The starting design is a 65-residue minibinder with three helices, modelled against the replication initiation control protein YabA from Streptococcus mutans serotype c. It lies across a target helix and a neighbouring region rich in loops.

Target sequence: MDKKDLFDVFDGFSQNLMETLAEAEALKKQVQDLVEQNASLRLENDKLRDRLSHFSQMEESDPSSKAISSRKENLENIYEDGFHICTFFYGQRRENNEDCAFCMELLYRE

Starting design: SPAEIIEEAIEALKELMERAKAKGLPIPSEADKMEEELEEMKKDPSEESVEYAKDRAEKFKNFKL

This is the structural model for those sequences.
Amino acid sequence: MDKKDLFDVFDGFSQNLMETLAEAEALKKQVQDLVEQNASLRLENDKLRDRLSHFSQMEESDPSSKAISSRKENLENIYEDGFHICTFFYGQRRENNEDCAFCMELLYRE
Amino acid sequence: SPAEIIEEAIEALKELMERAKAKGLPIPSEADKMEEELEEMKKDPSEESVEYAKDRAEKFKNFKL
């Protein structure tokens, strides 16, 4: 292997390292963008739930126990289907169907 | 500062988890993931992540167990 071949190998390796660095930086940016999007979506979800609560309150001229019981039953069904109903993780599927203290407090608190 | 706001949310989450542990209540795996997400947001805060952290901190502090 002459000197020219050796320098070509080093140049090729150097180019590959630069390309790898660029790809790593692009992936890092994508991860950060996804984290931010997740945060924004969770905040919007919370705001939508707040609006739905106000809408229900505006429609109820007679806050009967049937209306309250029906809403609680709907939340229990969502939870039994494997989803969070707590304000922290609403709409997320519960990992391994693990119980969630925060959901249980909302469902079974008097 | 933005980073301090996010740190407050992390501390509030940790305290809430400790209260749940003290009562023997199940802490969902999603809580650990949320802590990790907040730590990542703290490294490079944005307007969205700061607003999210403010909302989280308030809800963590006010949640009754």

Binder L16, F60 and F63 gather around target F88, with L16 and F63 also reaching target F102. The binder's second and third helices meet the target helix running from V35 to D46. All structures and binding outcomes here come from computation, with none measured. Each new design is compared with the parent sequence, the best one up to that point.

What does A12L+D44M+R56Q do? It is predicted to improve binding and becomes the parent sequence. Binder D44 only grazes target Q32 and E36, whereas M44 rests against Q32 and V35, plausibly a better fit than an acid near a glutamate. Binder Q56 hydrogen-bonds to target D46, giving up arginine's salt bridge there and its hydrogen bond to the target F88 backbone. Binder position 12 has no lasting contact either way. No single edit can take the credit.

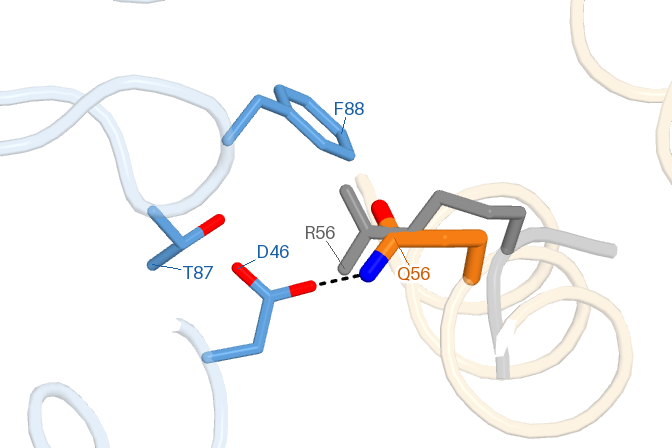
Binder R56Q beside target D46, T87 and F88, with the old side chain gray, the new one orange and target residues blue. Each close-up shows one of several predicted models, with close polar atoms joined by dashes; the discussion ignores those that don't recur across predictions.

How does M41I+S49V+Y52Q+L65Y fare? By the model, it is far less likely to bind. In the parent sequence, M41 touches target A39 and S49 skims it, Y52 lies against target R42, L43 and D46, and L65 meets target F102 and E105. The edited binder cannot be placed reliably, so its contacts are unknown. Losing the broad ring of Y52 is one possible cause.

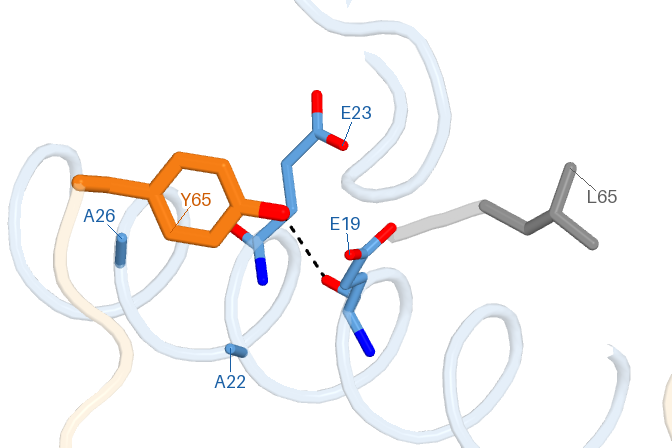
Binder L65Y, with the old binder laid onto the new pose near target E19, A22, E23 and A26.

What about K33R+K42R+E48A+Q56M? This design is more likely to bind, by the model, and all its edits carry forward. Binder E48 sits near the like charge of target E36, while A48 fits against target A39 and S40 without that repulsion. Binder R33 keeps the salt bridge to target E95, and binder position 42 stays out of steady contact. Binder M56 loses the hydrogen bond to target D46 and only brushes D46 and F88. Relief of repulsion is a reasonable explanation, though it is not isolated here.

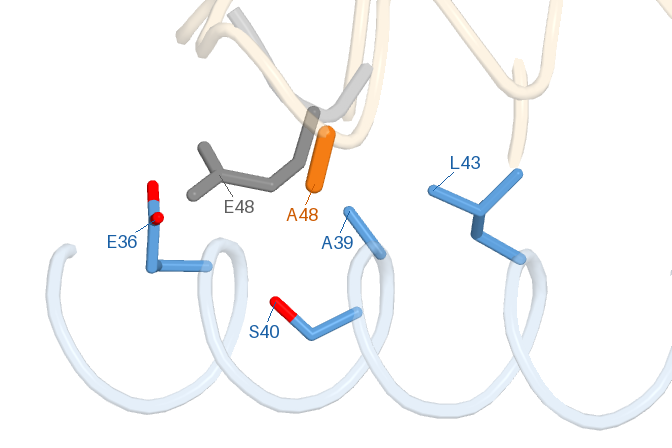
Binder E48A with target E36, A39, S40 and L43.

What happens with F63I alone? The edit is predicted to impair binding. Binder F63 reaches target F88, F102, E105 and L106, but isoleucine retains only F88 and F102. The smaller, branched side chain seems unable to cover this largely hydrophobic patch as the ring does.

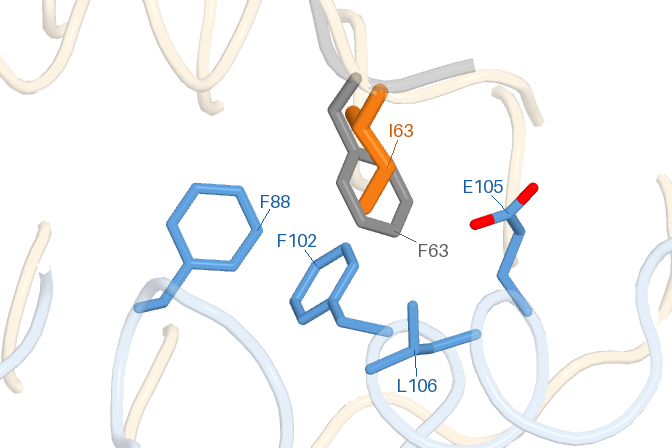
Binder F63I with target F88, F102, E105 and L106.

Where does L12A+D32Y+A48P lead? Predicted binding is essentially unchanged, so the parent sequence stays. Binder positions 12 and 32 have no stable target contact before or after. Binder P48 only skims target E36, A39 and S40, where alanine sits firmly against A39 and S40. A flat result can mean that the edits are neutral or that they cancel.

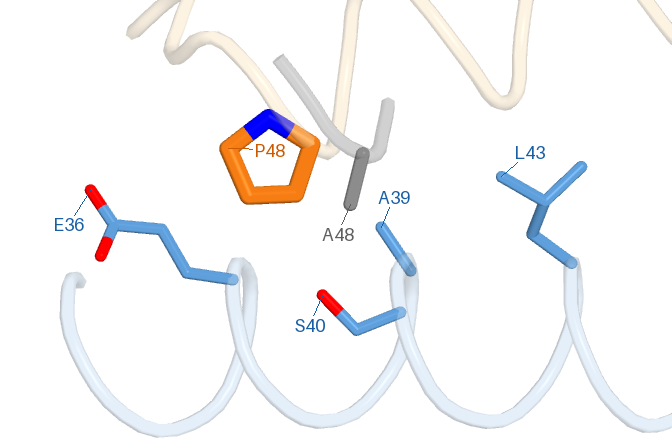
Binder A48P with target E36, A39, S40 and L43.

And D32Y by itself? It is predicted to improve binding, giving a new parent sequence. Neither aspartate nor tyrosine at this position in the binder's second helix holds a target contact, so the contacts do not explain the gain. The comparison does suggest that L12A and A48P, singly or together, offset it in the previous design.

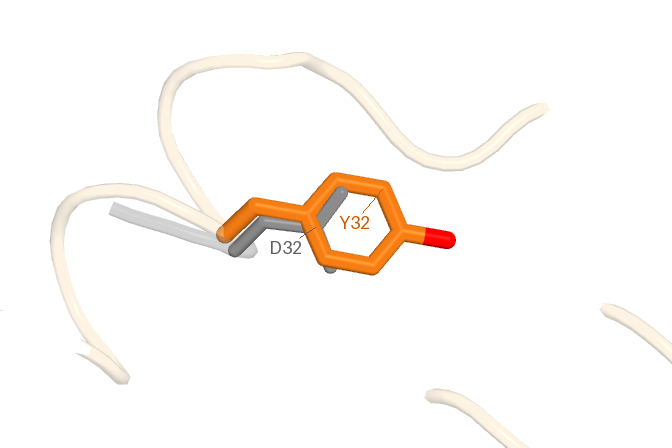
Binder D32Y, with no target residue close enough to draw.

What follows from Y32N+R33K+A48E+K64L? The model rates this design less likely to bind. Binder E48 still touches target A39 and S40 but brings negative charge back near E36, and L64 lacks the backbone hydrogen bond that K64 makes to target R109. Binder K33 preserves the bridge to target E95. Binder position 32 remains out of contact, although removing the helpful tyrosine may contribute.

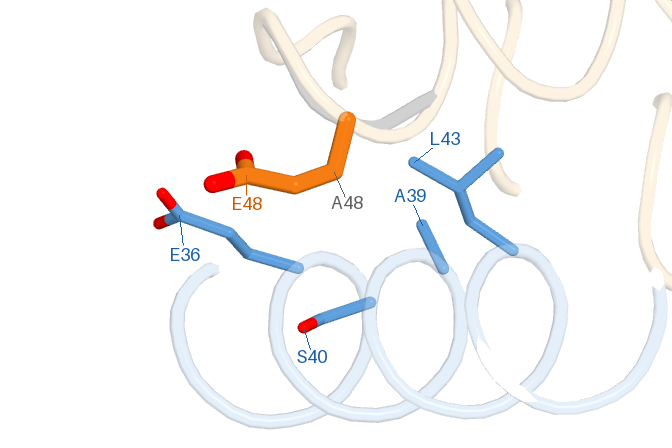
Binder A48E with target E36, A39, S40 and L43.

How does I27V+A48E+M56N+K64L compare? It too is predicted to impair binding. Binder N56 gains a hydrogen bond to target D46, but binder K59 loses its salt bridge to that residue, and the link from binder position 64 to target R109 disappears again. Binder E48 keeps contact with target A39 and S40, while binder position 27 has no steady partner either way. The lost polar contacts may outweigh the new one.

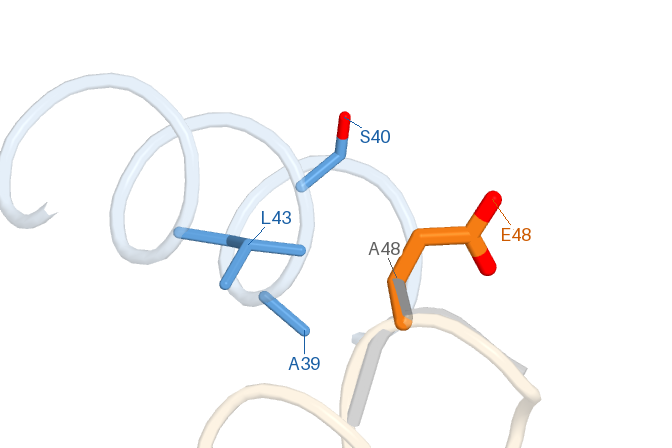
Binder A48E with target A39, S40 and L43.

What is the effect of E37S+S46Y+K59A+F63M? Binding is predicted to be severely impaired. Binder S37 loses glutamate's salt bridge to target R42, and A59 loses lysine's bridges to target D46 and D50 while still touching F88. Binder Y46 gives up serine's contact with target E36, and M63 keeps much of the phenylalanine's footprint but misses target L106. Stripping away complementary charges probably accounts for part of the drop.

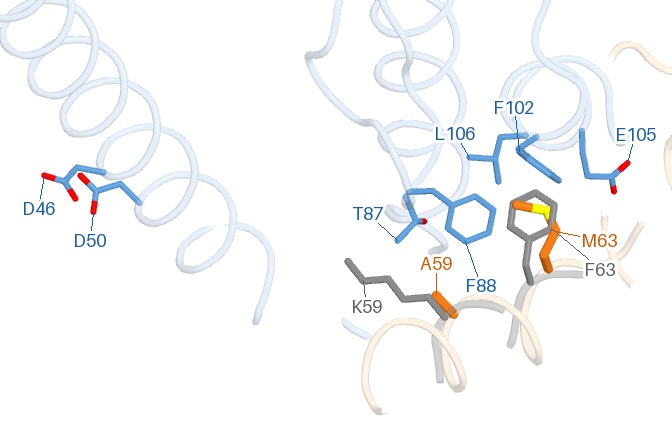
Binder F63M and K59A with target D46, D50, F88, F102, E105 and L106.

What comes of M34W+A48L+Y52E+D55H? This combination is much less likely to bind, by the model. Several contacts are added: binder W34 reaches target F88 as well as F89, L48 extends to target E36, and H55 meets target L43. Binder E52, however, replaces an aromatic ring with an acid close to target D46. It forms a salt bridge with target R42, while binder E37 loses its own. That exchange could be costly, and extra contact evidently does not guarantee a better prediction.

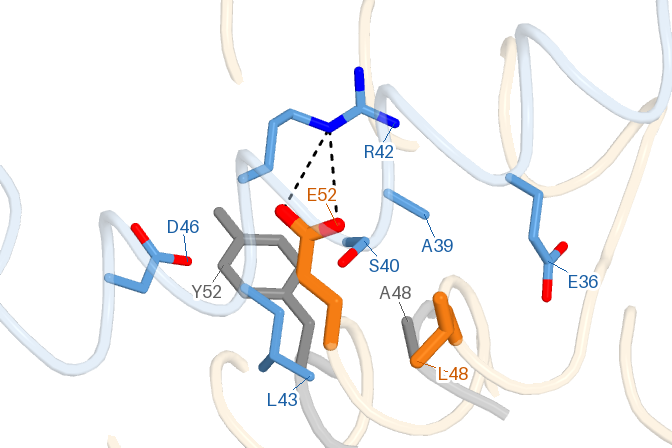
Binder Y52E and A48L with target E36, A39, S40, R42, L43 and D46.

How about E30Q+Y52F+D55E? These edits are predicted to impair binding. Binder Q30 keeps the hydrogen bond to target H84 and sheds the repulsion from target E95 and E98, though its backbone partner shifts from target E95 to R93. Binder F52 retains tyrosine's contacts, and E55 bridges to target K47 while remaining near D46. Elsewhere, binder K64 loses its bond to target R109. Much of this looks harmless, so the contacts offer no clear explanation.

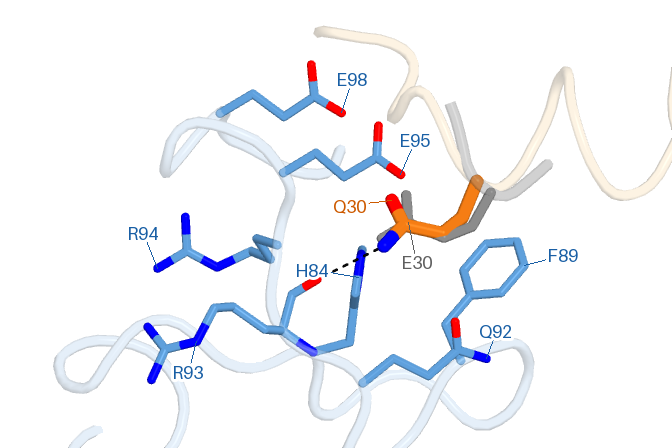
Binder E30Q with target H84, F89, R93, E95 and E98.

What does R33K+R42K+M44D+A48E change? It makes binding less likely, by the model. Binder M44 lies against target V31, Q32 and V35, whereas D44 scarcely reaches Q32. Binder E48 again approaches the negative charge of target E36. Binder K33 keeps its bridge to target E95, and binder position 42 has no stable contact, which points tentatively to the new acids.

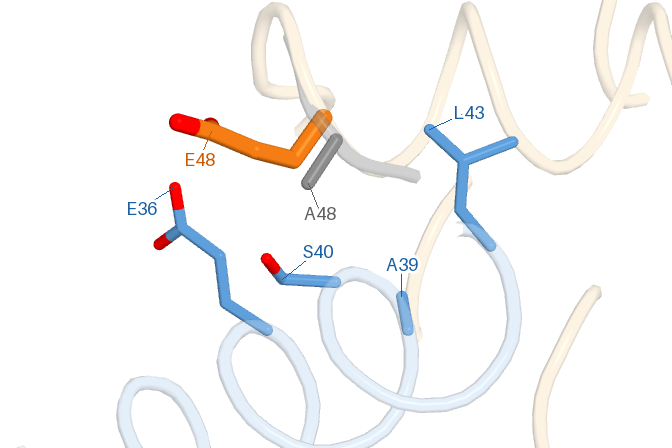
Binder A48E alongside target E36, A39, S40 and L43.

How does M44D+S46D+A48E turn out? It is predicted to impair binding sharply. None of the new acids holds a target contact, whereas binder M44, S46 and A48 line the target helix from V31 to S40. The bridge from binder E37 to target R42 also goes. Lost hydrophobic contact and clustered negative charge near target E36 may together loosen this end of the interface.

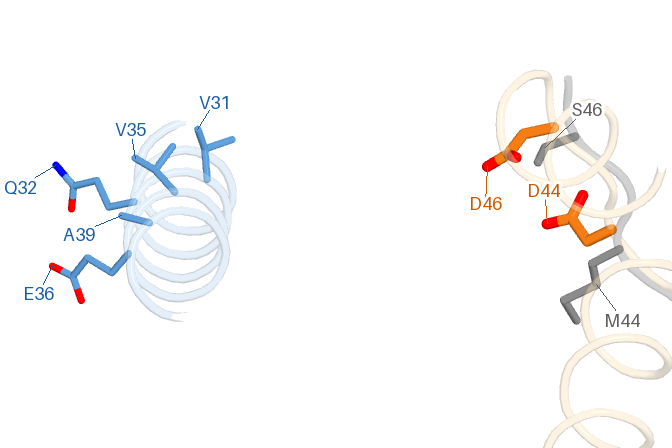
Binder M44D and S46D with target V31, Q32, V35, E36 and A39.

What happens with L12A+R33K+A48E? By the model, the design is less likely to bind. Binder K33 loses the bridge to target E95 here, although lysine keeps it in other designs. Binder E48 touches target A39, S40 and L43, but neighbouring S46 loses contact with target E36. Binder position 12 still has no steady partner, and the effects cannot be separated.

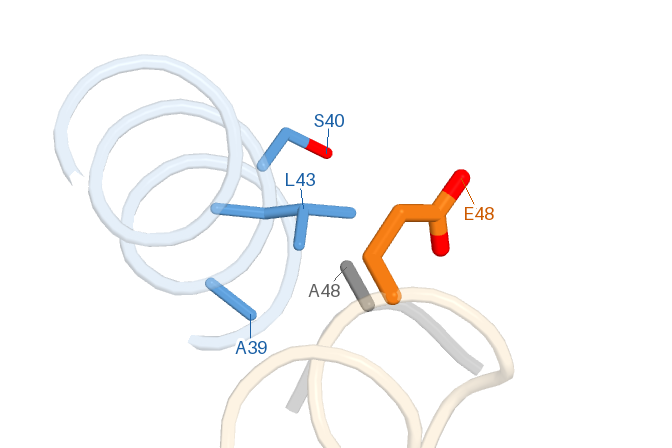
Binder A48E alongside target A39, S40 and L43.

What does R33N do on its own? It is predicted to impair binding. The salt bridge from binder R33 to target E95 becomes a hydrogen bond from the shorter, neutral asparagine. This suggests that the acidic target loop is better served by a long, positively charged side chain.

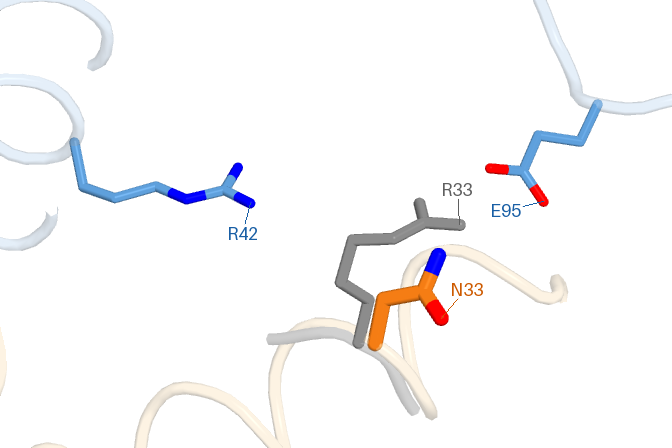
Binder R33N with target R42 and E95.

The best design overall is the parent sequence reached with D32Y, which differs from the start by A12L+D32Y+K33R+K42R+D44M+E48A+R56M. By the model it is far more likely to bind than the starting design, with moderate confidence in its predicted interface.

Final design: SPAEIIEEAIELLKELMERAKAKGLPIPSEAYRMEEELEEMRKMPSEASVEYAKDMAEKFKNFKL

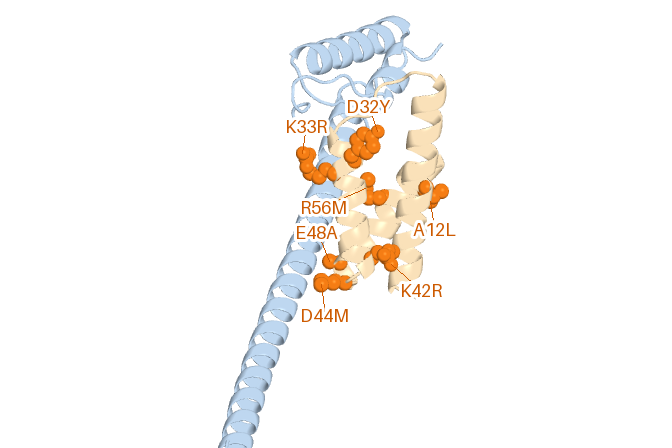
The whole final complex, with the target pale blue, the binder pale orange and side chains that differ from the start as orange spheres.

The predictions favor a binder that covers the target's aromatic residues with hydrophobic side chains: binder L16, F60 and F63 around target F88 and F102, and binder M34 on target F89. Phenylalanine is preferred over isoleucine at binder position 63. Along the target helix, they favor a long nonpolar side chain at binder position 44, a small neutral one at 48 and tyrosine at 52, although this evidence comes from combined edits. Binder Y32 is favored too, for reasons the contacts do not reveal.

Around these patches, the predictions favor complementary charges: binder R33 for target E95, binder E37 for target R42, and binder K59 for target D46 and D50. They argue against trading these for short neutral side chains, and against acids at binder positions 44, 46, 48 and 52, which face a target helix already carrying E36 and D46.